# Side-chain substitutions in an antibody Fv modelled against a Methylobacterium DUF6894 protein

The target was a DUF6894 domain-containing protein from Methylobacterium, or possibly one domain of it.

Target sequence: MAERYYFRLSSDGETIEDEVGVLAASIAQAEAEALVLIEEFRRAGDLPDAGEGWRMEIHDGAGTVLRTLQLS

Starting Fv: VH: QVQLKQSGPGLVQPGGSLSITCTVSGFSLTKYSIHWVRQSPGKGLEWLGVIRYNGKTQYNTPFTSRLSINKDNSKSQVFFKMNSLQSNDTAIYYCARFSISTHGAFLYWGQGTLVTVSA VL: DIQMTQSPVILSVSPGERVSFSCRASQSVSISLHWYQQRTNGSPRLLIKYASTLASGIPSRFSGSGSGTDFTLSINSVESEDIADYYCQQSYEYPLTFGAGTKLELK

Backbone model:
Amino acid sequence: MAERYYFRLSSDGETIEDEVGVLAASIAQAEAEALVLIEEFRRAGDLPDAGEGWRMEIHDGAGTVLRTLQLS
Amino acid sequence: QVQLKQSGPGLVQPGGSLSITCTVSGFSLTKYSIHWVRQSPGKGLEWLGVIRYNGKTQYNTPFTSRLSINKDNSKSQVFFKMNSLQSNDTAIYYCARFSISTHGAFLYWGQGTLVTVSA
Amino acid sequence: DIQMTQSPVILSVSPGERVSFSCRASQSVSISLHWYQQRTNGSPRLLIKYASTLASGIPSRFSGSGSGTDFTLSINSVESEDIADYYCQQSYEYPLTFGAGTKLELK
């Protein structure tokens, strides 16, 4: 059963929420999609200042953080 | 609701300047970058530049000498200015934005501003 | 700059037919390729992100495939509301670049 997962960018005291998310069959699939997004951000130079501790958190619709991924 | 609303159409004389204001709602300019894209009969859709959440800009190379993008975060406004317009700059100009899960893809677009450069 | 080449320029089909749009990049863009629909007098509307993922709210008759340099957008059964121009766009590197578009019309 596909579920919707959201990709929050977080640092100490700041978050940028993902209002759209993705439908994925599993957290493993959502994580694979998040890794693609991180490569896109990094390659384009669009990361929030990554040297400031930014990371991508994958959470479900209830807000539970299921994975935390490094942006570097 | 995310919305991008652009100031109305413009008529510009050759050599003149273009100014468009993109007013955003439903999100903060301190957290999202605003891109500019134009659509012309001669060149189709062209990416022009971006003003990032932190105020840094990047312009497509042909436009670096005549394009200036600025913003006022407190007013939720992005200001697009281009100088030295010629007839081939006649186009519809759009402001547009990504989302995190659609990064690289323009999910939200302004309604467009038709700019005509008259002879 | 990465050039995006779309073909054909015009597609003419009957309602209910399957149609495919081609987009070719001048160098690999991995899966950083997106598709848009633009109806007369409208702004572009995101259809497909990252080669194959439907954007929110897009009907399932649309699908996308490909990676690297060759990409395809398909509509498995064309409806009259699908009459529009279709564009591909790469986001692999700046400057972001678009194809010249394919016009879909009904016979």

The site comprised a strand and loop region, including Phe7, Leu9 and the stretch from Thr15 to Leu23, and a helix running from Glu33 through Ala44, followed by Asp46. Acidic side chains lay among hydrophobic ones. In the starting model, VH CDR-H3 reached both regions, while VL mainly faced the helix.

All structures and binding outcomes described here were computed rather than measured. Binder residues are marked VH or VL and numbered sequentially along each chain, without an antibody numbering scheme; unmarked residues belong to the target. Each step was compared with the incumbent, the best design up to that point.

## 1. VH 99, VH 104 and VL 31

Substituting VH serine 99 to lysine, VH glycine 104 to glutamine and VL isoleucine 31 to phenylalanine was predicted to make binding far worse. VH Ser99 had hydrogen-bonded to Glu19, while VH Gly104 and VL Ile31 had grazed Glu40 and Val36, respectively. The variant could not be placed reliably. All three substitutions added bulk, so crowding was a possible cause.

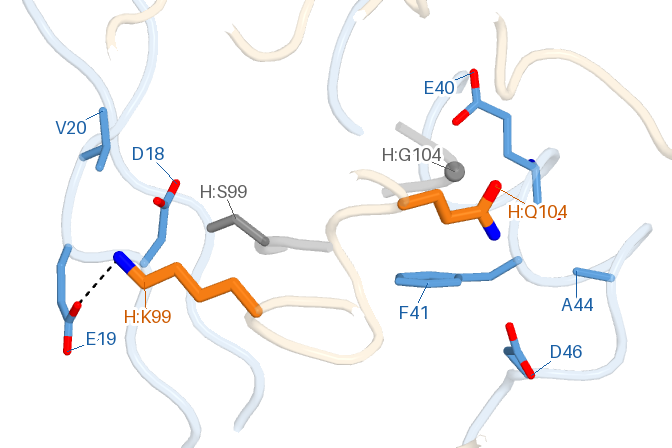
VH Ser99 to lysine and VH Gly104 to glutamine near Glu19 and Glu40, with old side chains gray, new ones orange and target residues blue. Only one of the repeated predictions is pictured each time, with dashes for its possible hydrogen bonds; the text counts only contacts that most of the models share.

## 2. VH 101 and VL 92

With VH serine 101 to arginine and VL tyrosine 92 to methionine, the predicted effect was negative. VH Ser101 in CDR-H3 had lain against Phe7 and Gly21, hydrogen-bonding to Asp18 and the Gly21 backbone, and VL Tyr92 had rested on Arg43. No dependable pose emerged. Arginine could complement Asp18 in charge but may have been too long for this space.

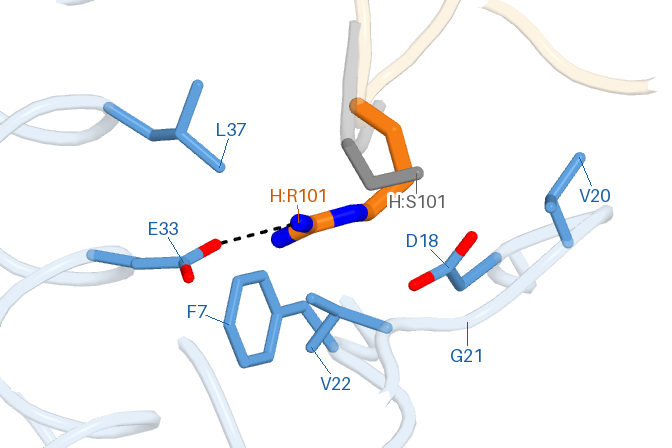
VH Ser101 to arginine beside Phe7, Asp18 and Gly21.

## 3. VH 52, VH 101 and VL 92

The combination of VH arginine 52 to threonine, VH serine 101 to valine and VL tyrosine 92 to glutamine was computed to be highly unfavorable. Threonine could not reproduce the salt bridge from VH Arg52 to Asp46, valine lacked the serine hydroxyl, and glutamine offered Arg43 no ring. With the pose uncertain, these explanations remained inferences.

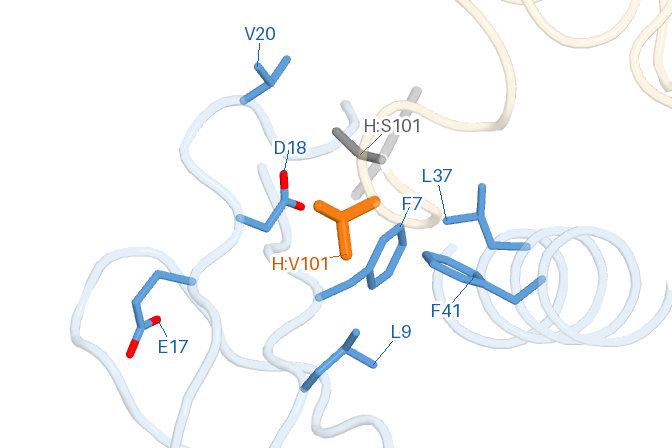
VH Ser101 to valine near Phe7 and Asp18, with the variant laid onto the earlier pose.

## 4. VL 31, VL 50 and VL 92

VL isoleucine 31 to threonine, tyrosine 50 to methionine and tyrosine 92 to tryptophan left predicted binding essentially unchanged, and the incumbent stayed. VL Trp92 preserved both the packing and the backbone hydrogen bond with Arg43. VL Thr31 lost touch with Val36, and VL Met50 only brushed Glu40, where tyrosine had covered Leu37 and Glu40. VH His103 traded Phe41 and Asp46 for Glu33 and Leu37, so gains may have offset losses.

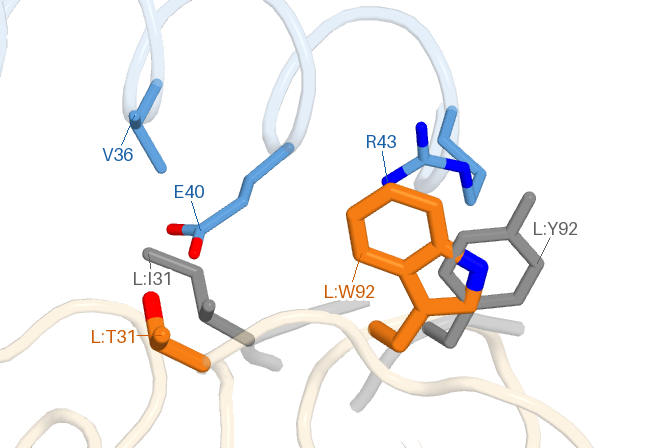
VL Tyr92 to tryptophan and VL Ile31 to threonine, with Val36, Glu40 and Arg43.

## 5. VH 101 and VH 108

A variant carrying VH serine 101 to methionine and VH tyrosine 108 to asparagine was predicted to bind worse. Its placement was unresolved. Methionine could not replace the serine's side-chain hydrogen bonds, and asparagine may have been too short to reach Glu19 as VH Tyr108 had.

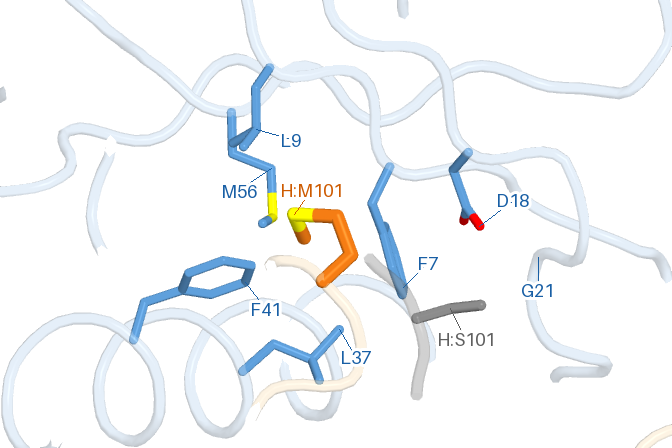
VH Ser101 to methionine near Phe7, Asp18 and Gly21, with the variant superposed on the earlier pose.

## 6. VL 91 and VL 94

After VL serine 91 to phenylalanine and VL tyrosine 94 to phenylalanine, the modelled interface deteriorated. Both CDR-L3 positions lost a hydroxyl and its hydrogen bond, to Glu40 and Asp46 respectively, although VL Phe94 still lay against Ala44. The bonds from VH His103 to Asp46 and VL Ser32 to Arg43 also disappeared. The acidic groups appeared to favor polar partners.

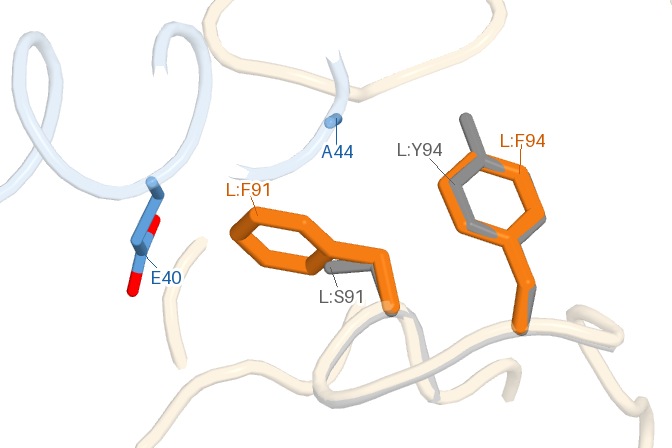
VL Ser91 and VL Tyr94 to phenylalanine beside Glu40 and Ala44, with the old binder laid onto the new pose.

## 7. VH 99, VH 101 and VL 91

VH serine 99 to proline, VH serine 101 to histidine and VL serine 91 to aspartate were together predicted to destabilize the complex greatly. The serines had bonded to Glu19, Asp18 and Glu40, respectively, and no trustworthy pose was found without them. Proline may have distorted CDR-H3, histidine crowded its surroundings, or aspartate repelled Glu40.

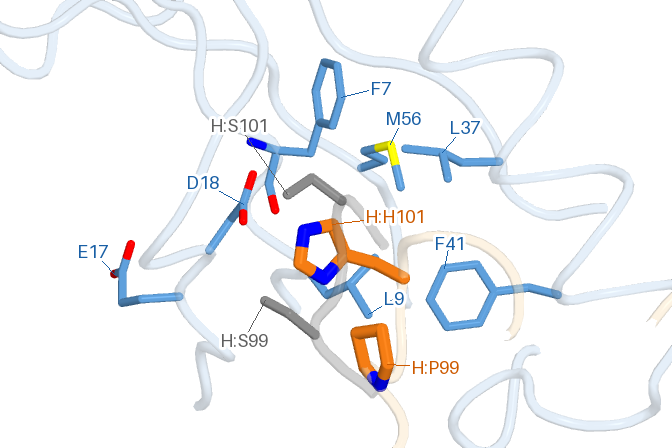
VH Ser99 to proline and VH Ser101 to histidine near Phe7, Glu17 and Asp18, with the variant laid onto the earlier pose.

## 8. VH 33, VL 53 and VL 55

With VH serine 33 to asparagine, VL threonine 53 to asparagine and VL alanine 55 to serine, the design was predicted to bind better and became the incumbent. None of the old residues had consistently touched the target. VL Asn53 in CDR-L2 now met Val22 and hydrogen-bonded to Glu33, VH Asn33 just reached Asp46, and VL Ser55 remained clear.

Elsewhere, VH Thr102 settled against Val20, VL Lys49 bonded to the Gly21 backbone, and the VH Ser101 backbone bonded to Asp18. The bonds from VL Ser32 to Arg43 and VL Tyr94 to Asp46 were lost. The longer reach of the amides plausibly helped, but no substitution was isolated.

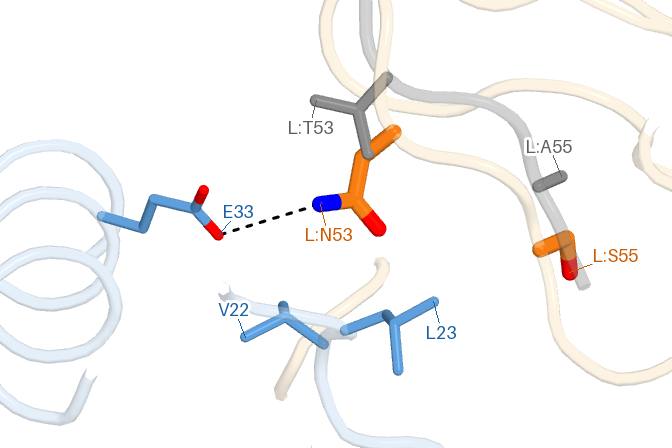
VL Thr53 to asparagine and VL Ala55 to serine, with Val22, Leu23 and Glu33.

## 9. VH 52, VH 97 and VL 92

For VH arginine 52 to glycine, VH arginine 97 to valine and VL tyrosine 92 to histidine, the predicted effect was strongly negative. The salt bridges to Asp46 and Glu19 vanished, as did the bond from VH Ser99 to Glu19. VL His92 kept its backbone bond to Arg43 but not the packing. Removing positive charge opposite an acidic site was the likeliest cause.

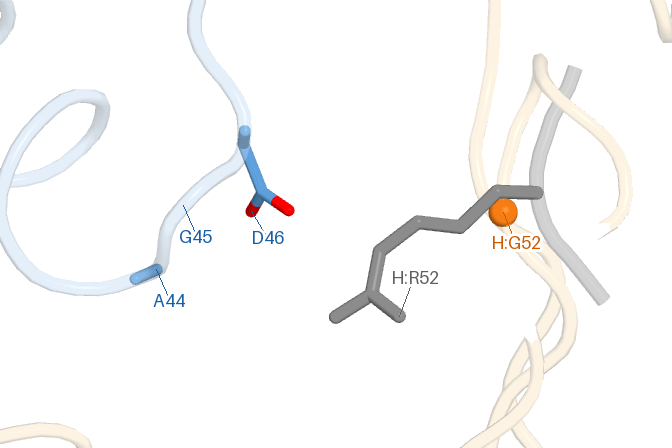
VH Arg52 to glycine opposite Ala44, Gly45 and Asp46.

## 10. VH 103 and VL 52

The modelled interface improved with VH histidine 103 to tyrosine and VL serine 52 to asparagine, and both were carried forward. VH Tyr103 retained the histidine's packing with Glu40, Phe41 and Asp46 and its hydrogen bond to Asp46, while also reaching Ala44. VL Tyr50 gained Val36, although VH Ile100 left Phe41 and VL Asn53 left Val22. VL position 52 made no lasting contact in either form, which suggested, without proving, that the larger ring was responsible.

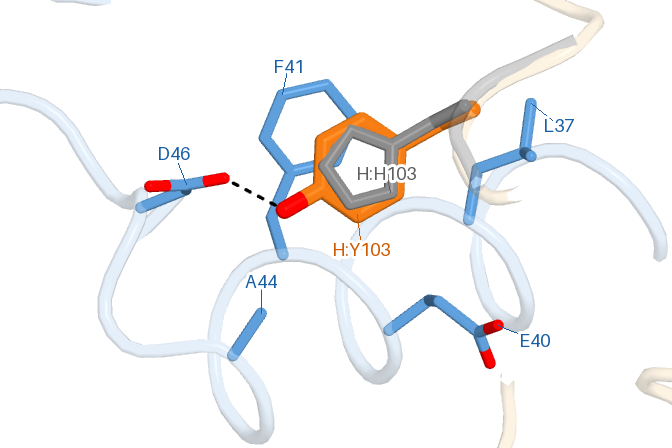
VH His103 to tyrosine among Glu40, Phe41, Ala44 and Asp46.

## 11. VH 103 and VL 53

Pairing VH tyrosine 103 to phenylalanine with VL asparagine 53 to leucine was computed to be very unfavorable. VH Phe103 stayed against the helix but lost Ala44 and the hydrogen bond to Asp46. VL Leu53 merely leaned on Glu33, whereas asparagine had bonded to it and to the Leu23 backbone. The contacts of VH Thr102 with Val20 and VL Lys49 with Gly21 also went. Nonpolar bulk seemed unable to replace these hydrogen bonds.

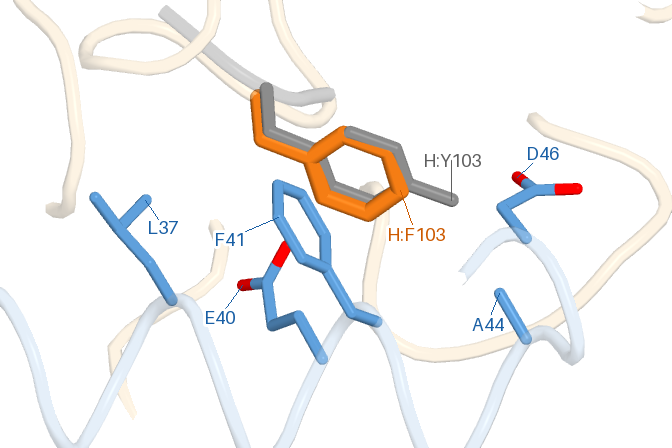
VH Tyr103 to phenylalanine among Glu40, Phe41, Ala44 and Asp46.

## 12. VL 92

On its own, VL tyrosine 92 to leucine was predicted to destabilize the complex. The backbone bond to Arg43 survived, but the packing did not. VL Ser91 also released Glu40, VL Tyr94 left Ala44, and VH Tyr108 lost its bond to Glu19. A broad aromatic face probably suited the arginine, consistent with tryptophan keeping this contact and the smaller histidine losing it.

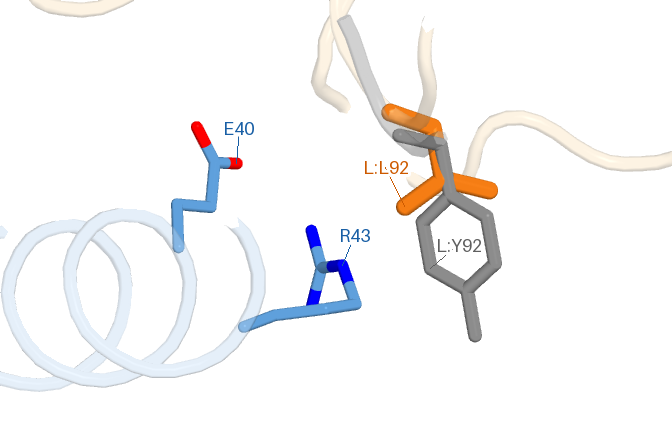
VL Tyr92 to leucine beside Glu40 and Arg43.

## 13. VH 107

The variant with VH leucine 107 to alanine was predicted to bind much worse. Leucine had only skimmed Glu19 and Val20, and alanine still skimmed Val20, so direct contacts did not explain the size of the effect. Farther away, VL Ile31 and VL Tyr50 left Val36, and VH Arg52 lost a hydrogen bond to the Ala44 backbone. The leucine may have supported the conformation of CDR-H3.

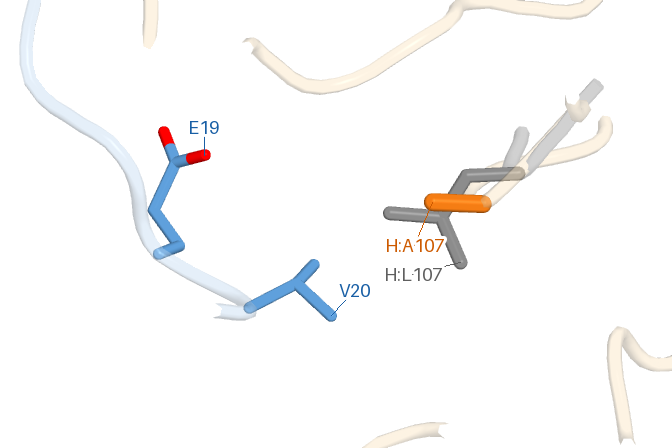
VH Leu107 to alanine near Glu19 and Val20.

## 14. VL 31

VL isoleucine 31 to tyrosine caused the modelled interface to deteriorate sharply. In the incumbent, this CDR-L1 isoleucine had nestled against Val36; tyrosine found no stable contact, and the bond from VH Arg52 to Ala44 was again lost. Since threonine had been tolerated in step 4 without touching Val36, poor accommodation of the ring seemed likelier than lost packing alone.

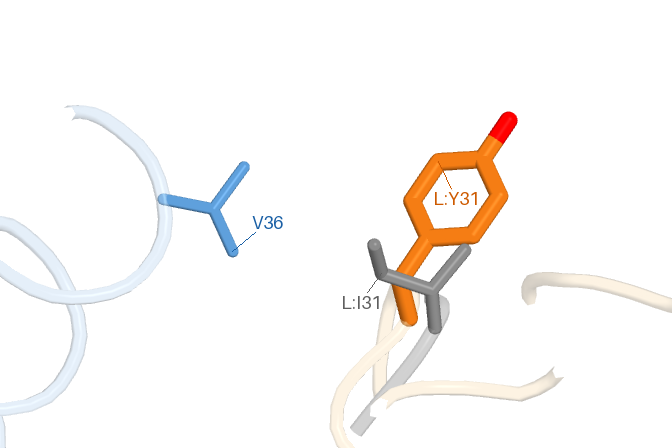
VL Ile31 to tyrosine next to Val36.

## 15. VH 52, VL 50 and VL 53

Together, VH arginine 52 to asparagine, VL tyrosine 50 to valine and VL asparagine 53 to isoleucine had a large negative predicted effect. They removed the charge facing Asp46, the ring covering the helix and the amide bonded to Leu23 and Glu33. The resulting pose was too uncertain to separate their contributions.

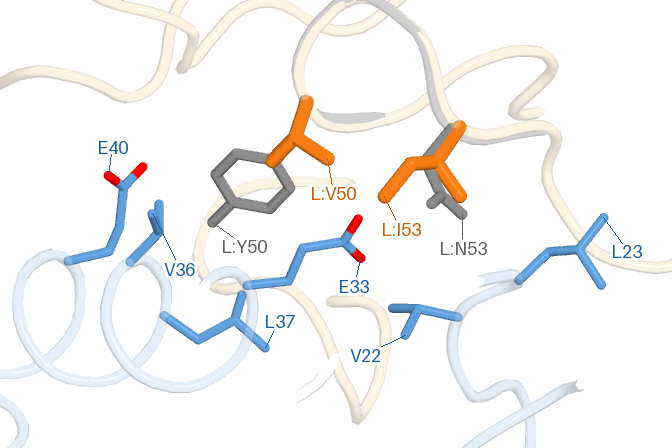
VL Tyr50 to valine and VL Asn53 to isoleucine near Leu23, Glu33 and Leu37, with the variant laid onto the earlier pose.

## 16. VL 50

Taken alone, VL tyrosine 50 to leucine was computed to be strongly unfavorable. Tyrosine had spanned Val36, Leu37 and Glu40, whereas leucine reached only Leu37, and VH Tyr103 lost Ala44. Broad coverage of the helix appeared to matter here. Methionine had been tolerated in step 4, but in an earlier design, with other substitutions and a rearranged VH His103.

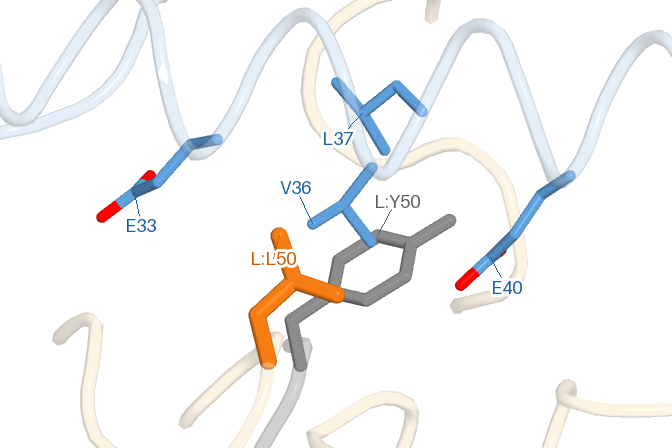
VL Tyr50 to leucine facing Val36, Leu37 and Glu40.

## 17. VH 32

VH tyrosine 32 to phenylalanine was predicted to stabilize the complex and was retained. The CDR-H1 ring stayed against Ile16 but gave up its hydrogen bond to the Glu17 backbone. VL Asn53 regained Val22, while VL Lys49 approached the like-charged Arg4. Both shifts had also accompanied the deterioration in step 13, so the contacts did not explain the gain. The hydroxyl may have cost more to remove from water than its bond repaid.

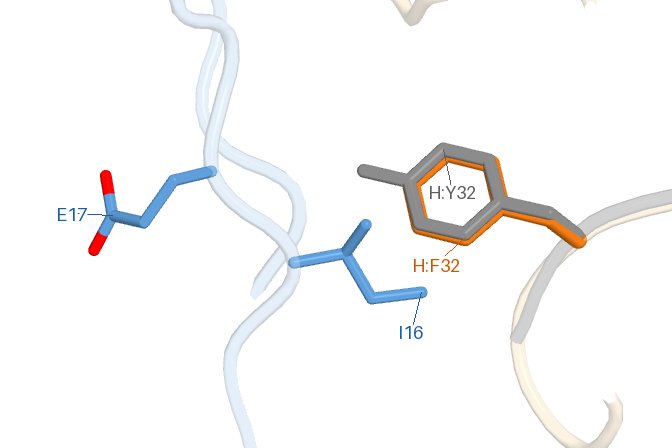
VH Tyr32 to phenylalanine beside Ile16 and Glu17.

## The resulting design

The best design overall came from step 17 and carried VH Phe32, Asn33 and Tyr103 with VL Asn52, Asn53 and Ser55. It was predicted to bind far better than the starting Fv, with a confidently modelled interface.

Final Fv: VH: QVQLKQSGPGLVQPGGSLSITCTVSGFSLTKFNIHWVRQSPGKGLEWLGVIRYNGKTQYNTPFTSRLSINKDNSKSQVFFKMNSLQSNDTAIYYCARFSISTYGAFLYWGQGTLVTVSA VL: DIQMTQSPVILSVSPGERVSFSCRASQSVSISLHWYQQRTNGSPRLLIKYANNLSSGIPSRFSGSGSGTDFTLSINSVESEDIADYYCQQSYEYPLTFGAGTKLELK

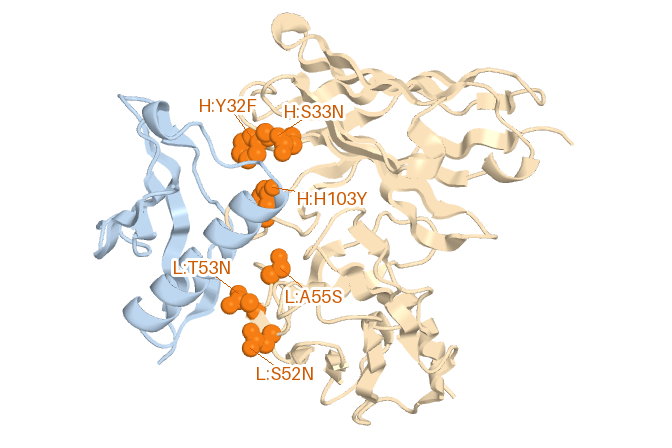
The final complex, with the target pale blue, the binder pale orange and side chains that differ from the start shown as orange spheres.

## What the predictions favored

The predictions favored positive charges and hydrogen-bond donors opposite the target's acidic groups. VH Arg52, Asn33 and Tyr103 engaged Asp46, and VH Arg97, Ser99 and Tyr108 engaged Glu19. Small hydroxyl-bearing residues served Asp18, through VH Ser101, and Glu40, through VL Ser32 and Ser91. An amide at VL 53 reached the Leu23 backbone.

Broad aromatic rings were preferred along the helix at VH 103, VL 50 and VL 92, and phenylalanine at VH 32 beside Ile16. Aliphatic residues completed the fit: VL Ile31 against Val36, VH Leu107 by Val20, and the untested VH Ile100 against Phe7, Leu9 and Ile16.

Single substitutions argued against leucine at VL 50 or VL 92, tyrosine at VL 31 and alanine at VH 107. Combined substitutions argued, less specifically, against removing the arginines, enlarging the interface serines, or making VH 103 and VL 53 nonpolar.